# Editing a minibinder against a Candidatus Magasanikbacteria RNA-binding protein

The target is an RNA-binding protein from Candidatus Magasanikbacteria.

Target sequence: MPLSFLGDTLKNRIAAQTPLKKQLQASRIVECAKELLLEMFGKEQERNIAALFLKNRTLTISCANSAVAQEVRLRQQEIVNGVNAKIGKNEVDRIRYLL

Starting binder sequence: SITDFLAEVLEYLRLMLRLLQQEPSWLPEVKQENRLIARDFRRSVRELAKTPENRELIRQARRTIREIRRAVRRVERAQQ

Computed backbone of the complex, before any changes:
């Protein structure tokens, strides 16, 4: 990368990959997943489906019952692709659902 | 665009504040990053403050930097 002007210094700081940045990105991914789930399943299912946390590239999703869990399972790839698209890169590999 | 960049900086700062409030063990990293962002931001503001929208985002970012400083001091006092 060429030497930066002052604005480029701030840009490089925001882009840096530090442990802090990784933690902030995981939190952002969960927020993106909450938005995606609302878009995919609708407001009427909001209390039945919740993104909880990201760990080891696995997004854990809370499901209120077996019917909701089955829908999440059937649409797993759509959820992964949708979250990664909102992020702009591949950060999620799989979904884990909890009853 | 400059507006999109400023919004990204503001989101980053807000996430840092939330992280410190929820997980105070991140204090050293958040404190240092906030100091460095504030320094770099101050050096860049002239180039960034060209429109009312950008000036408003800058004002919100500066407010958040101050909120993080206050949160850092609270956590430091609680650890004494």
């Amino acid at each position: 990368m060429p030497l930066s002007f002052l604005g480029d210094t701030l840009k490089n700081r925001i882009a840096a990959q530090t442990p802090l940045k990784k933690q902030l990105q995981a939190s952002r991914i969960v927020e993106c997943a909450k938005e995606l789930l609302l878009e995919m399943f609708g407001k009427e299912q909001e209390r039945n489906i919740a993104a909880l946390f990201l760990k080891n590239r696995t997004l854990t999703i809370s499901c209120a019952n077996s019917a909701v869990a089955q829908e999440v399972r059937l649409r797993q790839q759509e959820i992964v692709n949708g979250v990664n698209a909102k992020i702009g890169k591949n950060e999620v590999d799989r979904i884990r659902y909890l009853l | 665009s400059i507006t999109d960049f400023l919004a990204e900086v503001l989101e980053y700062l807000r996430l840092m504040l939330r992280l410190l409030q929820q997980e105070p063990s991140w204090l050293p990293e958040v404190k240092q990053e906030n100091r460095l962002i504030a320094r770099d931001f101050r050096r860049s503001v002239r180039e960034l403050a060209k429109t009312p929208e950008n000036r408003e985002l800058i004002r919100q970012a500066r407010r958040t930097i101050r909120e993080i400083r206050r949160a850092v001091r609270r956590v430091e006092r609680a650890q004494q």

All structures and outcomes here are computed rather than measured, with each effect drawn from a comparison of predicted interfaces.

1. What does p.Glu11Gln, in the binder's first helix, do to the starting design? It is predicted to be neutral, so the starting design remains the incumbent, the best design so far. Binder Glu11 forms a salt bridge with target Arg28, whereas the uncharged glutamine only grazes it. The bridge from binder Glu33 to target Arg13 also disappears, suggesting that neither pairing is essential here.

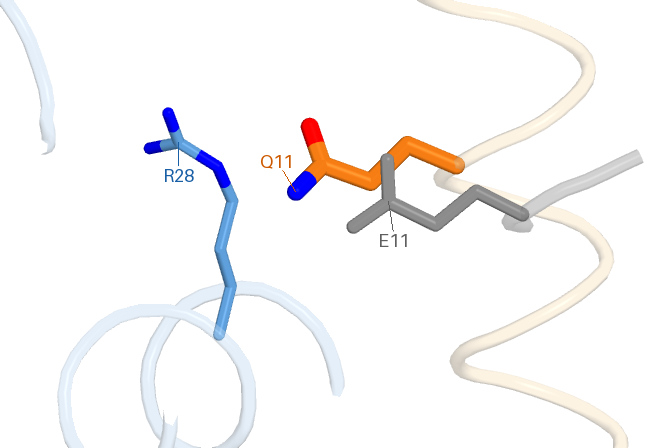
The p.Glu11Gln edit beside target Arg28, with the old side chain in gray, the new one in orange and the target in blue. Here and below, any dashes link polar atoms that lie close in one sampled model; some don't hold up in repeat predictions, and the text doesn't count them.

2. How does p.Arg18Gln, farther along the same helix, compare with the incumbent? The two come out level in the prediction, and the edit is dropped. Arginine and glutamine alike only brush target Glu31, so the positive charge probably contributes little in this design.

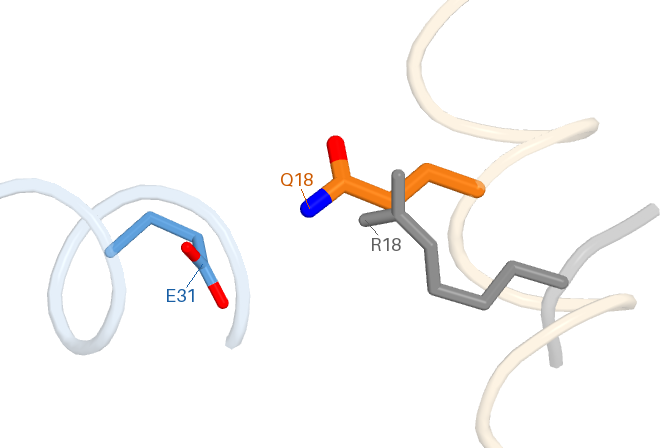
The p.Arg18Gln edit with target Glu31.

3. What follows when p.Leu36Gly removes a side chain from the binder's second helix? The variant is a better predicted binder and becomes the incumbent. Binder Leu36 rests against target Arg13, while glycine hardly reaches it. Glycine usually destabilizes a helix, and reduced contact does not itself explain the gain. One possibility is that the arginine has more room to settle among the binder's nearby acidic residues.

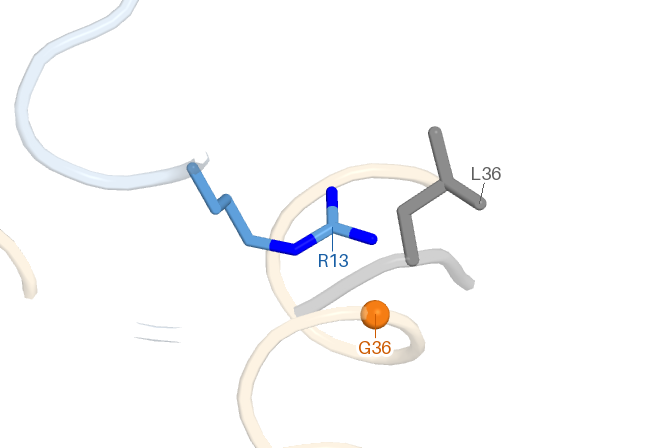
The p.Leu36Gly edit with target Arg13.

4. How does p.Glu33Tyr fare, a turn earlier in the second helix? It comes out far behind in the prediction and is discarded. Binder Glu33 lies against target Arg13 and Leu20 and forms a salt bridge with the arginine. With tyrosine, the binder cannot be placed reliably on the target. This incumbent may be unable to absorb the lost charge or the added bulk, but there are no trustworthy new contacts to show which.

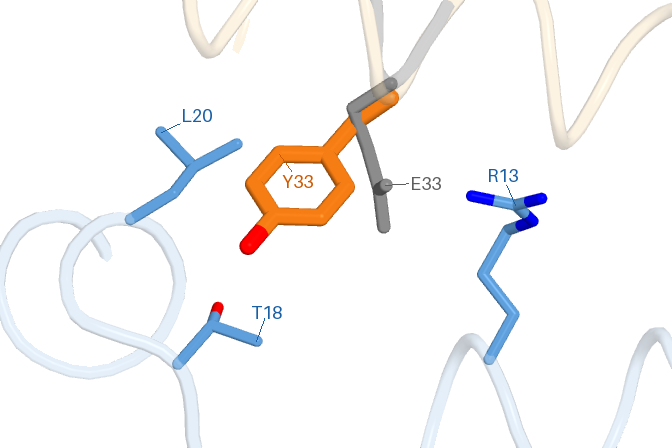
The p.Glu33Tyr variant laid onto the earlier design's pose, with target Arg13, Thr18 and Leu20.

5. What is the effect of p.Arg43Ala, later in the second helix? Predicted binding is essentially unchanged, and the incumbent stays. Binder Arg43 only skims target Leu6, and alanine makes no lasting contact. Binder Arg18 also loses its contact with target Glu31. Both contacts appear to be peripheral.

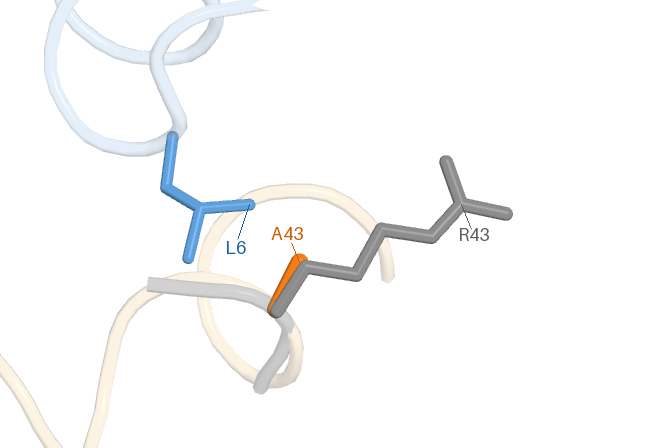
The p.Arg43Ala edit with target Leu6.

6. What happens when p.Tyr12Glu trades a ring for an acid in the first helix? The edit is predicted to boost binding and is carried forward with Gly36. Binder Tyr12 lies against target Ile14, Lys21 and Leu24. Glutamate gives up Ile14, keeps the other contacts and forms a salt bridge with Lys21, which now also pairs with binder Glu33. Matching the lysine's charge seems to be worth more than covering this patch with a ring.

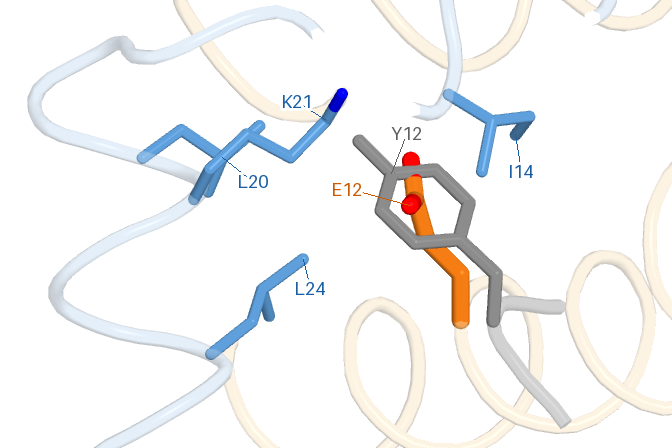
The p.Tyr12Glu edit among target Ile14, Leu20, Lys21 and Leu24.

7. How do the neighboring first-helix edits p.Glu11Ser and p.Glu12Ser perform together? The variant is expected to be a much weaker binder and is set aside. In the incumbent, binder Glu11 pairs with target Arg28, while binder Glu12 pairs with target Lys21 and touches Leu24. Short, neutral serines cannot form these salt bridges, and no dependable binding arrangement emerges. Losing both charges is a plausible cause, although neither serine edit is tested alone.

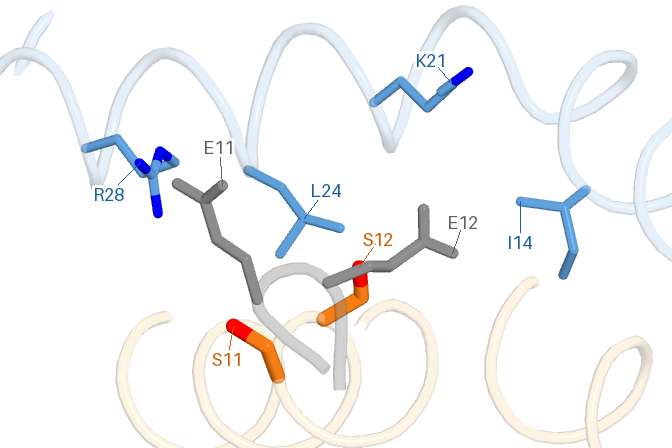
The p.Glu11Ser and p.Glu12Ser edits with target Ile14, Lys21, Leu24 and Arg28.

8. Does p.Phe41Leu, in the second helix, alter the prediction? Hardly: it is predicted to be neutral, and phenylalanine is retained. The ring of binder Phe41 sits against target Leu10, which the smaller leucine only just reaches. Leucine keeps the position hydrophobic, and that may be enough even with looser packing.

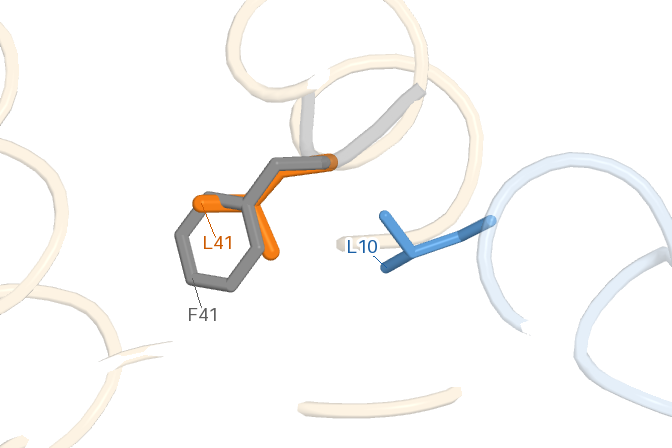
The p.Phe41Leu edit with target Leu10.

9. What comes of shortening a first-helix acid with p.Glu8Asp? The variant is expected to bind about as well as the incumbent, which stays. Binder Glu8 leans on target Ile14, whereas aspartate has no persistent partner. Elsewhere, binder Ile2 gains a contact with target Met1. The lost packing is either minor or offset by that gain.

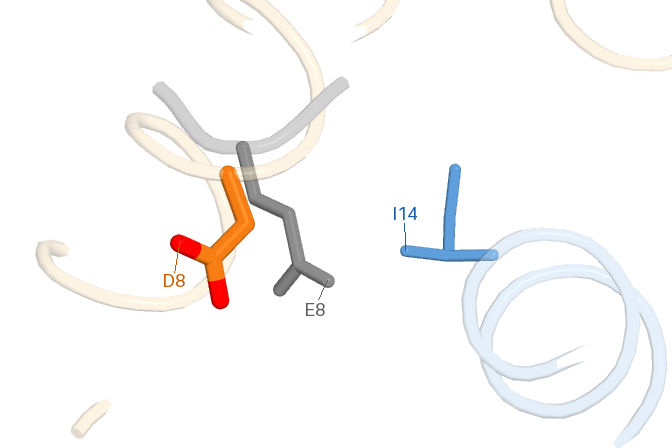
The p.Glu8Asp edit with target Ile14.

10. Where does p.Asp40Gln, in the second helix, leave the design? The edit is predicted to be strongly deleterious and is not kept. Binder Asp40 nestles against target Thr9 and Leu10 and forms a salt bridge with Arg13. Glutamine is longer and uncharged, and the variant's position on the target becomes uncertain. A short acid probably suits this spot in both size and charge.

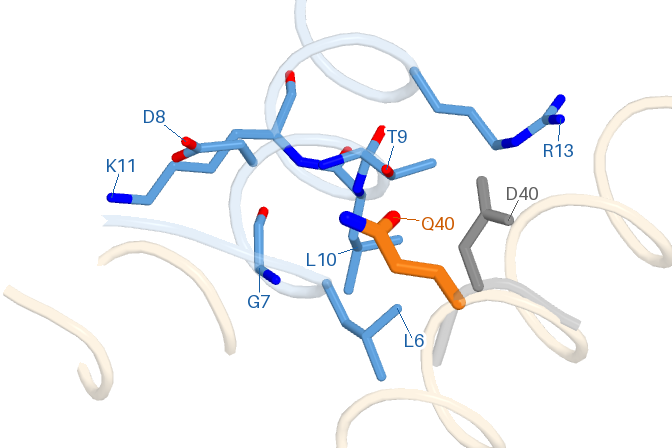
The p.Asp40Gln variant laid onto the earlier design's pose, with target residues including Thr9, Leu10 and Arg13.

11. How does the binder respond to p.Phe5Ile, near the start of its first helix? The variant ties with the incumbent in the prediction and does not replace it. Binder Phe5 covers target Leu10, Lys11 and Ile14. Isoleucine holds on to Leu10 and Lys11, and binder Glu47 picks up target Leu3. A smaller hydrophobic side chain apparently does much of the ring's job.

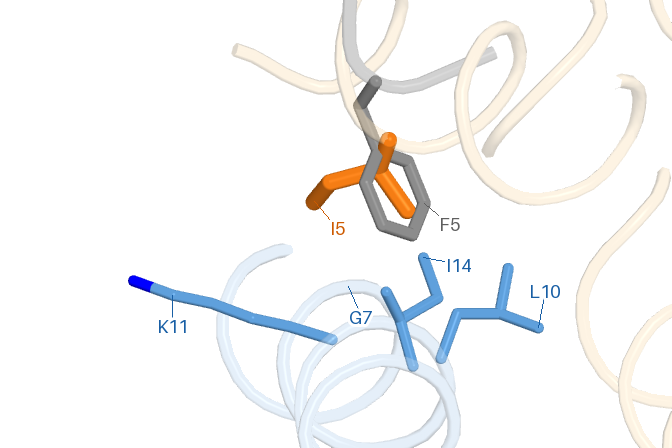
The p.Phe5Ile edit with target Gly7, Leu10, Lys11 and Ile14.

12. What results from combining p.Glu12Trp in the first helix with p.Glu29Val in the second? This is a far poorer predicted binder, and neither edit is retained. Tryptophan cannot reproduce the salt bridge from binder Glu12 to target Lys21. Valine, which is less suited to helices, replaces a glutamate that lies against target Leu20. Either change could matter, but the complex is too uncertain to read and the effects are not separated.

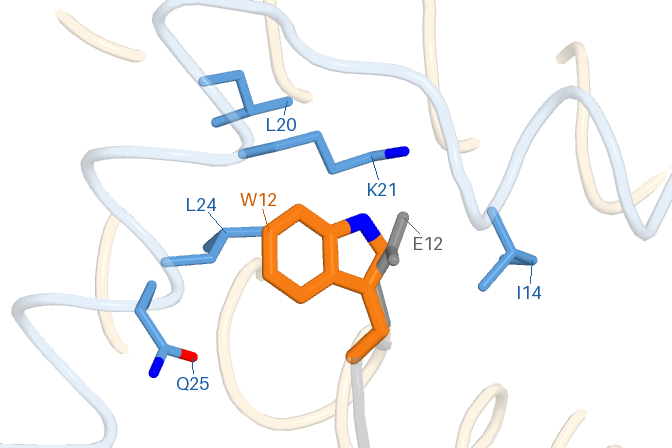
The p.Glu12Trp edit, with the variant laid onto the earlier design's pose, near target Ile14, Leu20, Lys21, Leu24 and Gln25.

13. What do p.Leu19Phe and p.Gln22Arg do together at the end of the first helix? The variant comes out ahead in the prediction, so both edits join Glu12 and Gly36 in the incumbent. Binder Leu19 touches target Gln23 and Leu24, and the larger phenylalanine extends that coverage to Leu20 and Ser27. Binder Gln22 has no regular partner, whereas arginine hydrogen-bonds to target Ser27 and forms a salt bridge with Glu31. These gains seem to outweigh the packing lost between binder Glu12 and target Leu24, and between binder Arg18 and target Glu31. Neither edit can be credited alone.

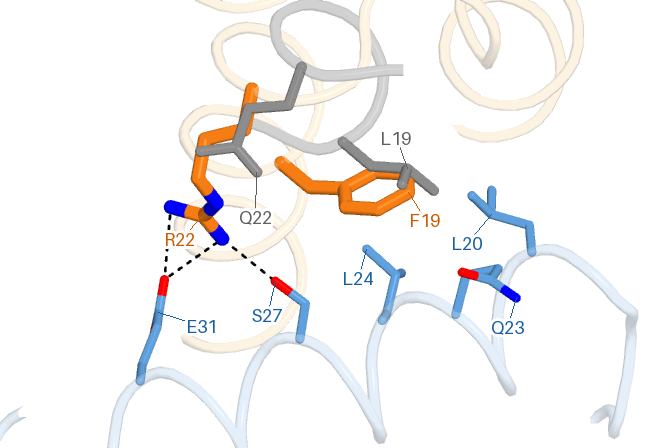
The p.Leu19Phe and p.Gln22Arg edits with target Leu20, Gln23, Leu24, Ser27 and Glu31.

14. How does this incumbent take the second-helix pair p.Glu33Tyr and p.Arg43Ala? The combination is predicted to be neutral and is not adopted. Binder Tyr33 lacks glutamate's salt bridges to target Arg13 and Lys21, but lies against both residues and Leu20. Binder Ala43 keeps only a trace of arginine's contact with target Leu6. Binder Leu15 and Val30 gain target Ser27 and Leu20, respectively, while binder Ile37 shifts from target Arg13 to Ile14, which binder Glu8 releases. The new packing may compensate for the missing bridges.

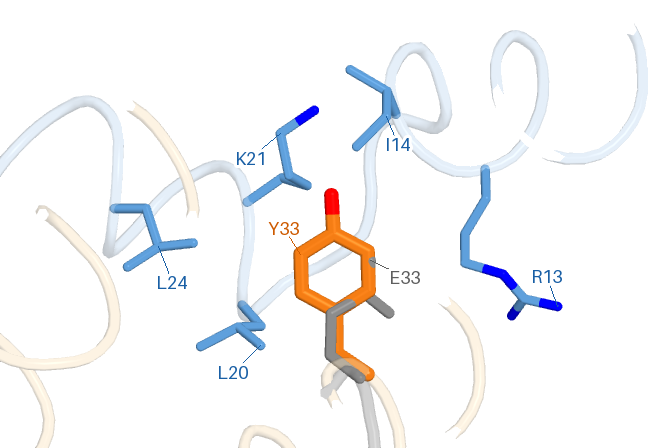
The p.Glu33Tyr edit in the paired variant, with target Arg13, Ile14, Leu20, Lys21 and Leu24.

15. What does p.Glu33Tyr do alone in the same incumbent? It leaves predicted binding about the same, so glutamate stays. Tyrosine again trades the salt bridges for packing against target Arg13, Leu20 and Lys21. The surrounding contacts shift as in variant 14, and binder Phe19 also loses target Ser27. The contrast with variant 4 shows that context matters: the intervening edits at binder positions 12, 19 and 22 may secure the interface or make room for the ring.

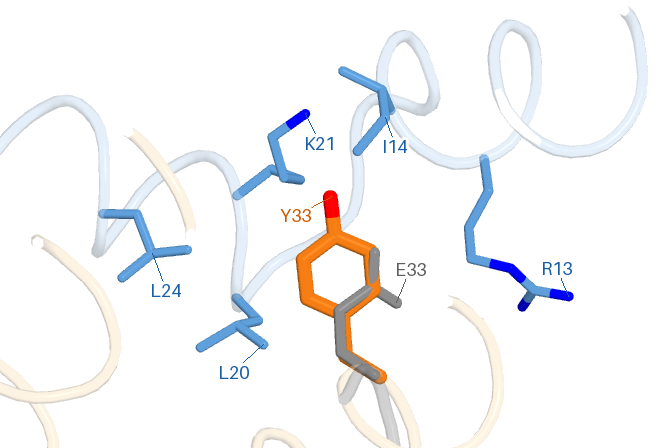
The p.Glu33Tyr edit alone, with target Arg13, Ile14, Leu20, Lys21 and Leu24.

16. What changes when p.Ser44Ala removes a hydroxyl from the second helix? The variant is a comparable predicted binder, and the incumbent stands. Binder Ser44 hydrogen-bonds to the backbone of target Leu6, while alanine makes only glancing contact with Leu6, Gly7 and Leu10. The hydrogen bond appears dispensable, at least when the replacement is small and favors a helix.

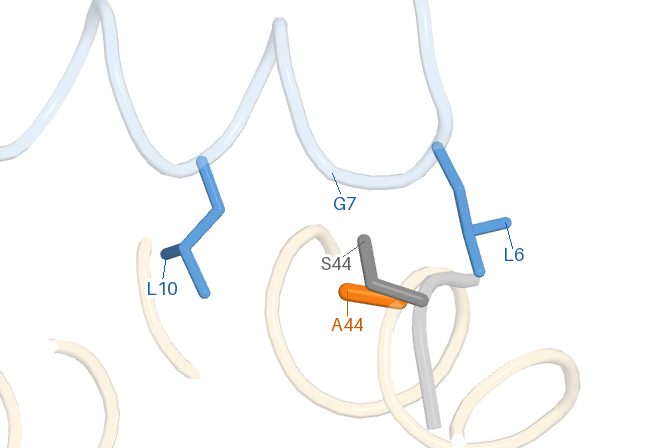
The p.Ser44Ala edit with target Leu6, Gly7 and Leu10.

17. How does a variant fare with p.Arg22Leu in the first helix and p.Val30Pro in the second? The pair is predicted to diminish binding sharply and is rejected. Leucine cannot supply the hydrogen bond and salt bridge that binder Arg22 makes with target Ser27 and Glu31. Binder Val30 scarcely meets target Leu20, but proline could distort its helix. With no reliable model of this complex, and neither edit tested alone, the cause remains open.

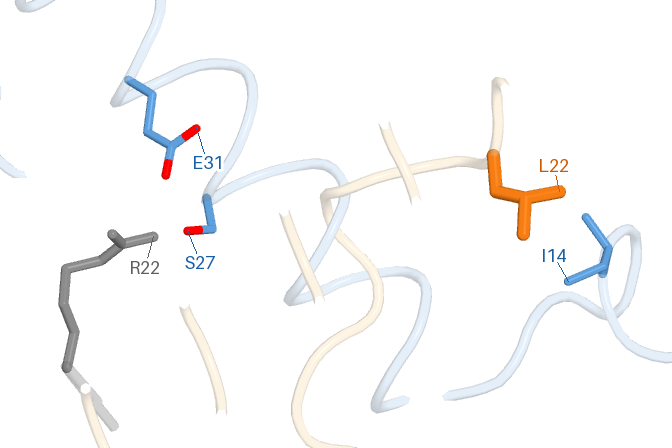
The p.Arg22Leu edit, with the variant laid onto the earlier design's pose, and target Ile14, Ser27 and Glu31.

18. What is the outcome of p.Leu48Phe, late in the second helix? The variant falls far behind in the prediction, leaving the incumbent in place. Binder Leu48 lightly touches target Leu10, and phenylalanine instead grazes Leu6. Hydrogen bonds vanish between binder Arg22 and target Ser27, and between binder Ser44 and the backbone of target Leu6. Because these sites are far apart, the ring may be shifting the whole binder. The Ser44 bond alone is an unlikely explanation, given variant 16.

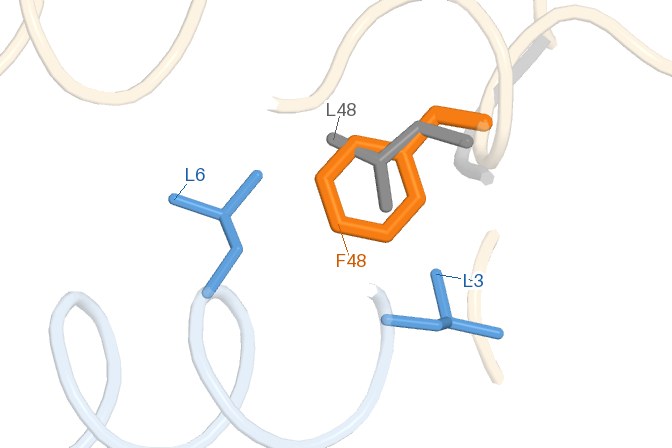
The p.Leu48Phe edit, with the old binder laid onto the new pose, beside target Leu3 and Leu6.

19. What does p.Arg43Ala do by itself in the present incumbent's second helix? It is predicted to be neutral and is left out. Binder Arg43 rests on target Leu6, and alanine gives up that contact without finding another. As in variants 5 and 14, the long side chain seems to add little.

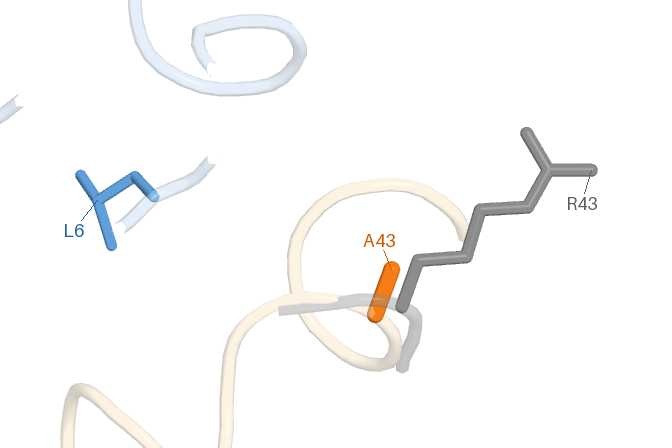
The p.Arg43Ala edit next to target Leu6.

The best design overall is variant 13, which carries p.Tyr12Glu, p.Leu19Phe, p.Gln22Arg and p.Leu36Gly. It is expected to be a much stronger binder than the starting design, and its interface is modelled with confidence.

Final binder sequence: SITDFLAEVLEELRLMLRFLQREPSWLPEVKQENRGIARDFRRSVRELAKTPENRELIRQARRTIREIRRAVRRVERAQQ

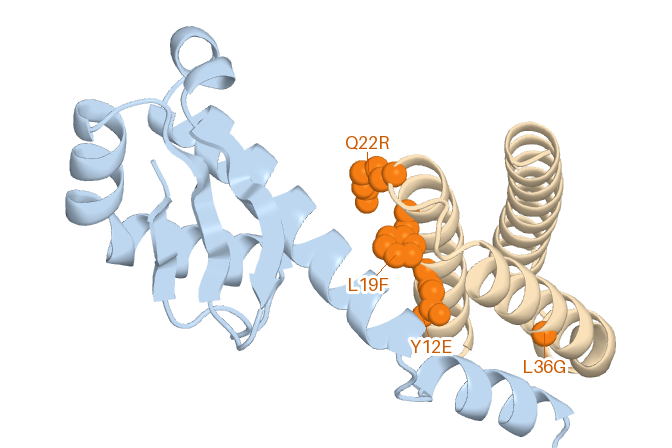
The whole final complex, with the target in pale blue, the binder in pale orange and the side chains that differ from the start as orange spheres.

Against this target, the predictions favor hydrophobic packing bordered by complementary charges. The clearest preferences are a short acid at binder position 40, facing target Arg13, and glutamate at binder position 12, facing target Lys21. Binder Phe19 and Arg22 are favored as a pair, with the ring over target Leu20 and Leu24 and the arginine reaching Ser27 and Glu31. Glycine is preferred to leucine at binder position 36, where the final model shows a backbone hydrogen bond to target Arg13.

Binder positions 5 and 41, beside target Leu10, accept smaller hydrophobic residues, and the single edits at 8, 11, 18, 43 and 44 make little predicted difference. Position 33 accepts tyrosine only in the later design, so glutamate is the safer choice. The predictions argue against glutamine at 40 and phenylalanine at 48. They also disfavor the binder combinations Ser11 with Ser12, Trp12 with Val29, and Leu22 with Pro30, each of which removes charge pairing with the target.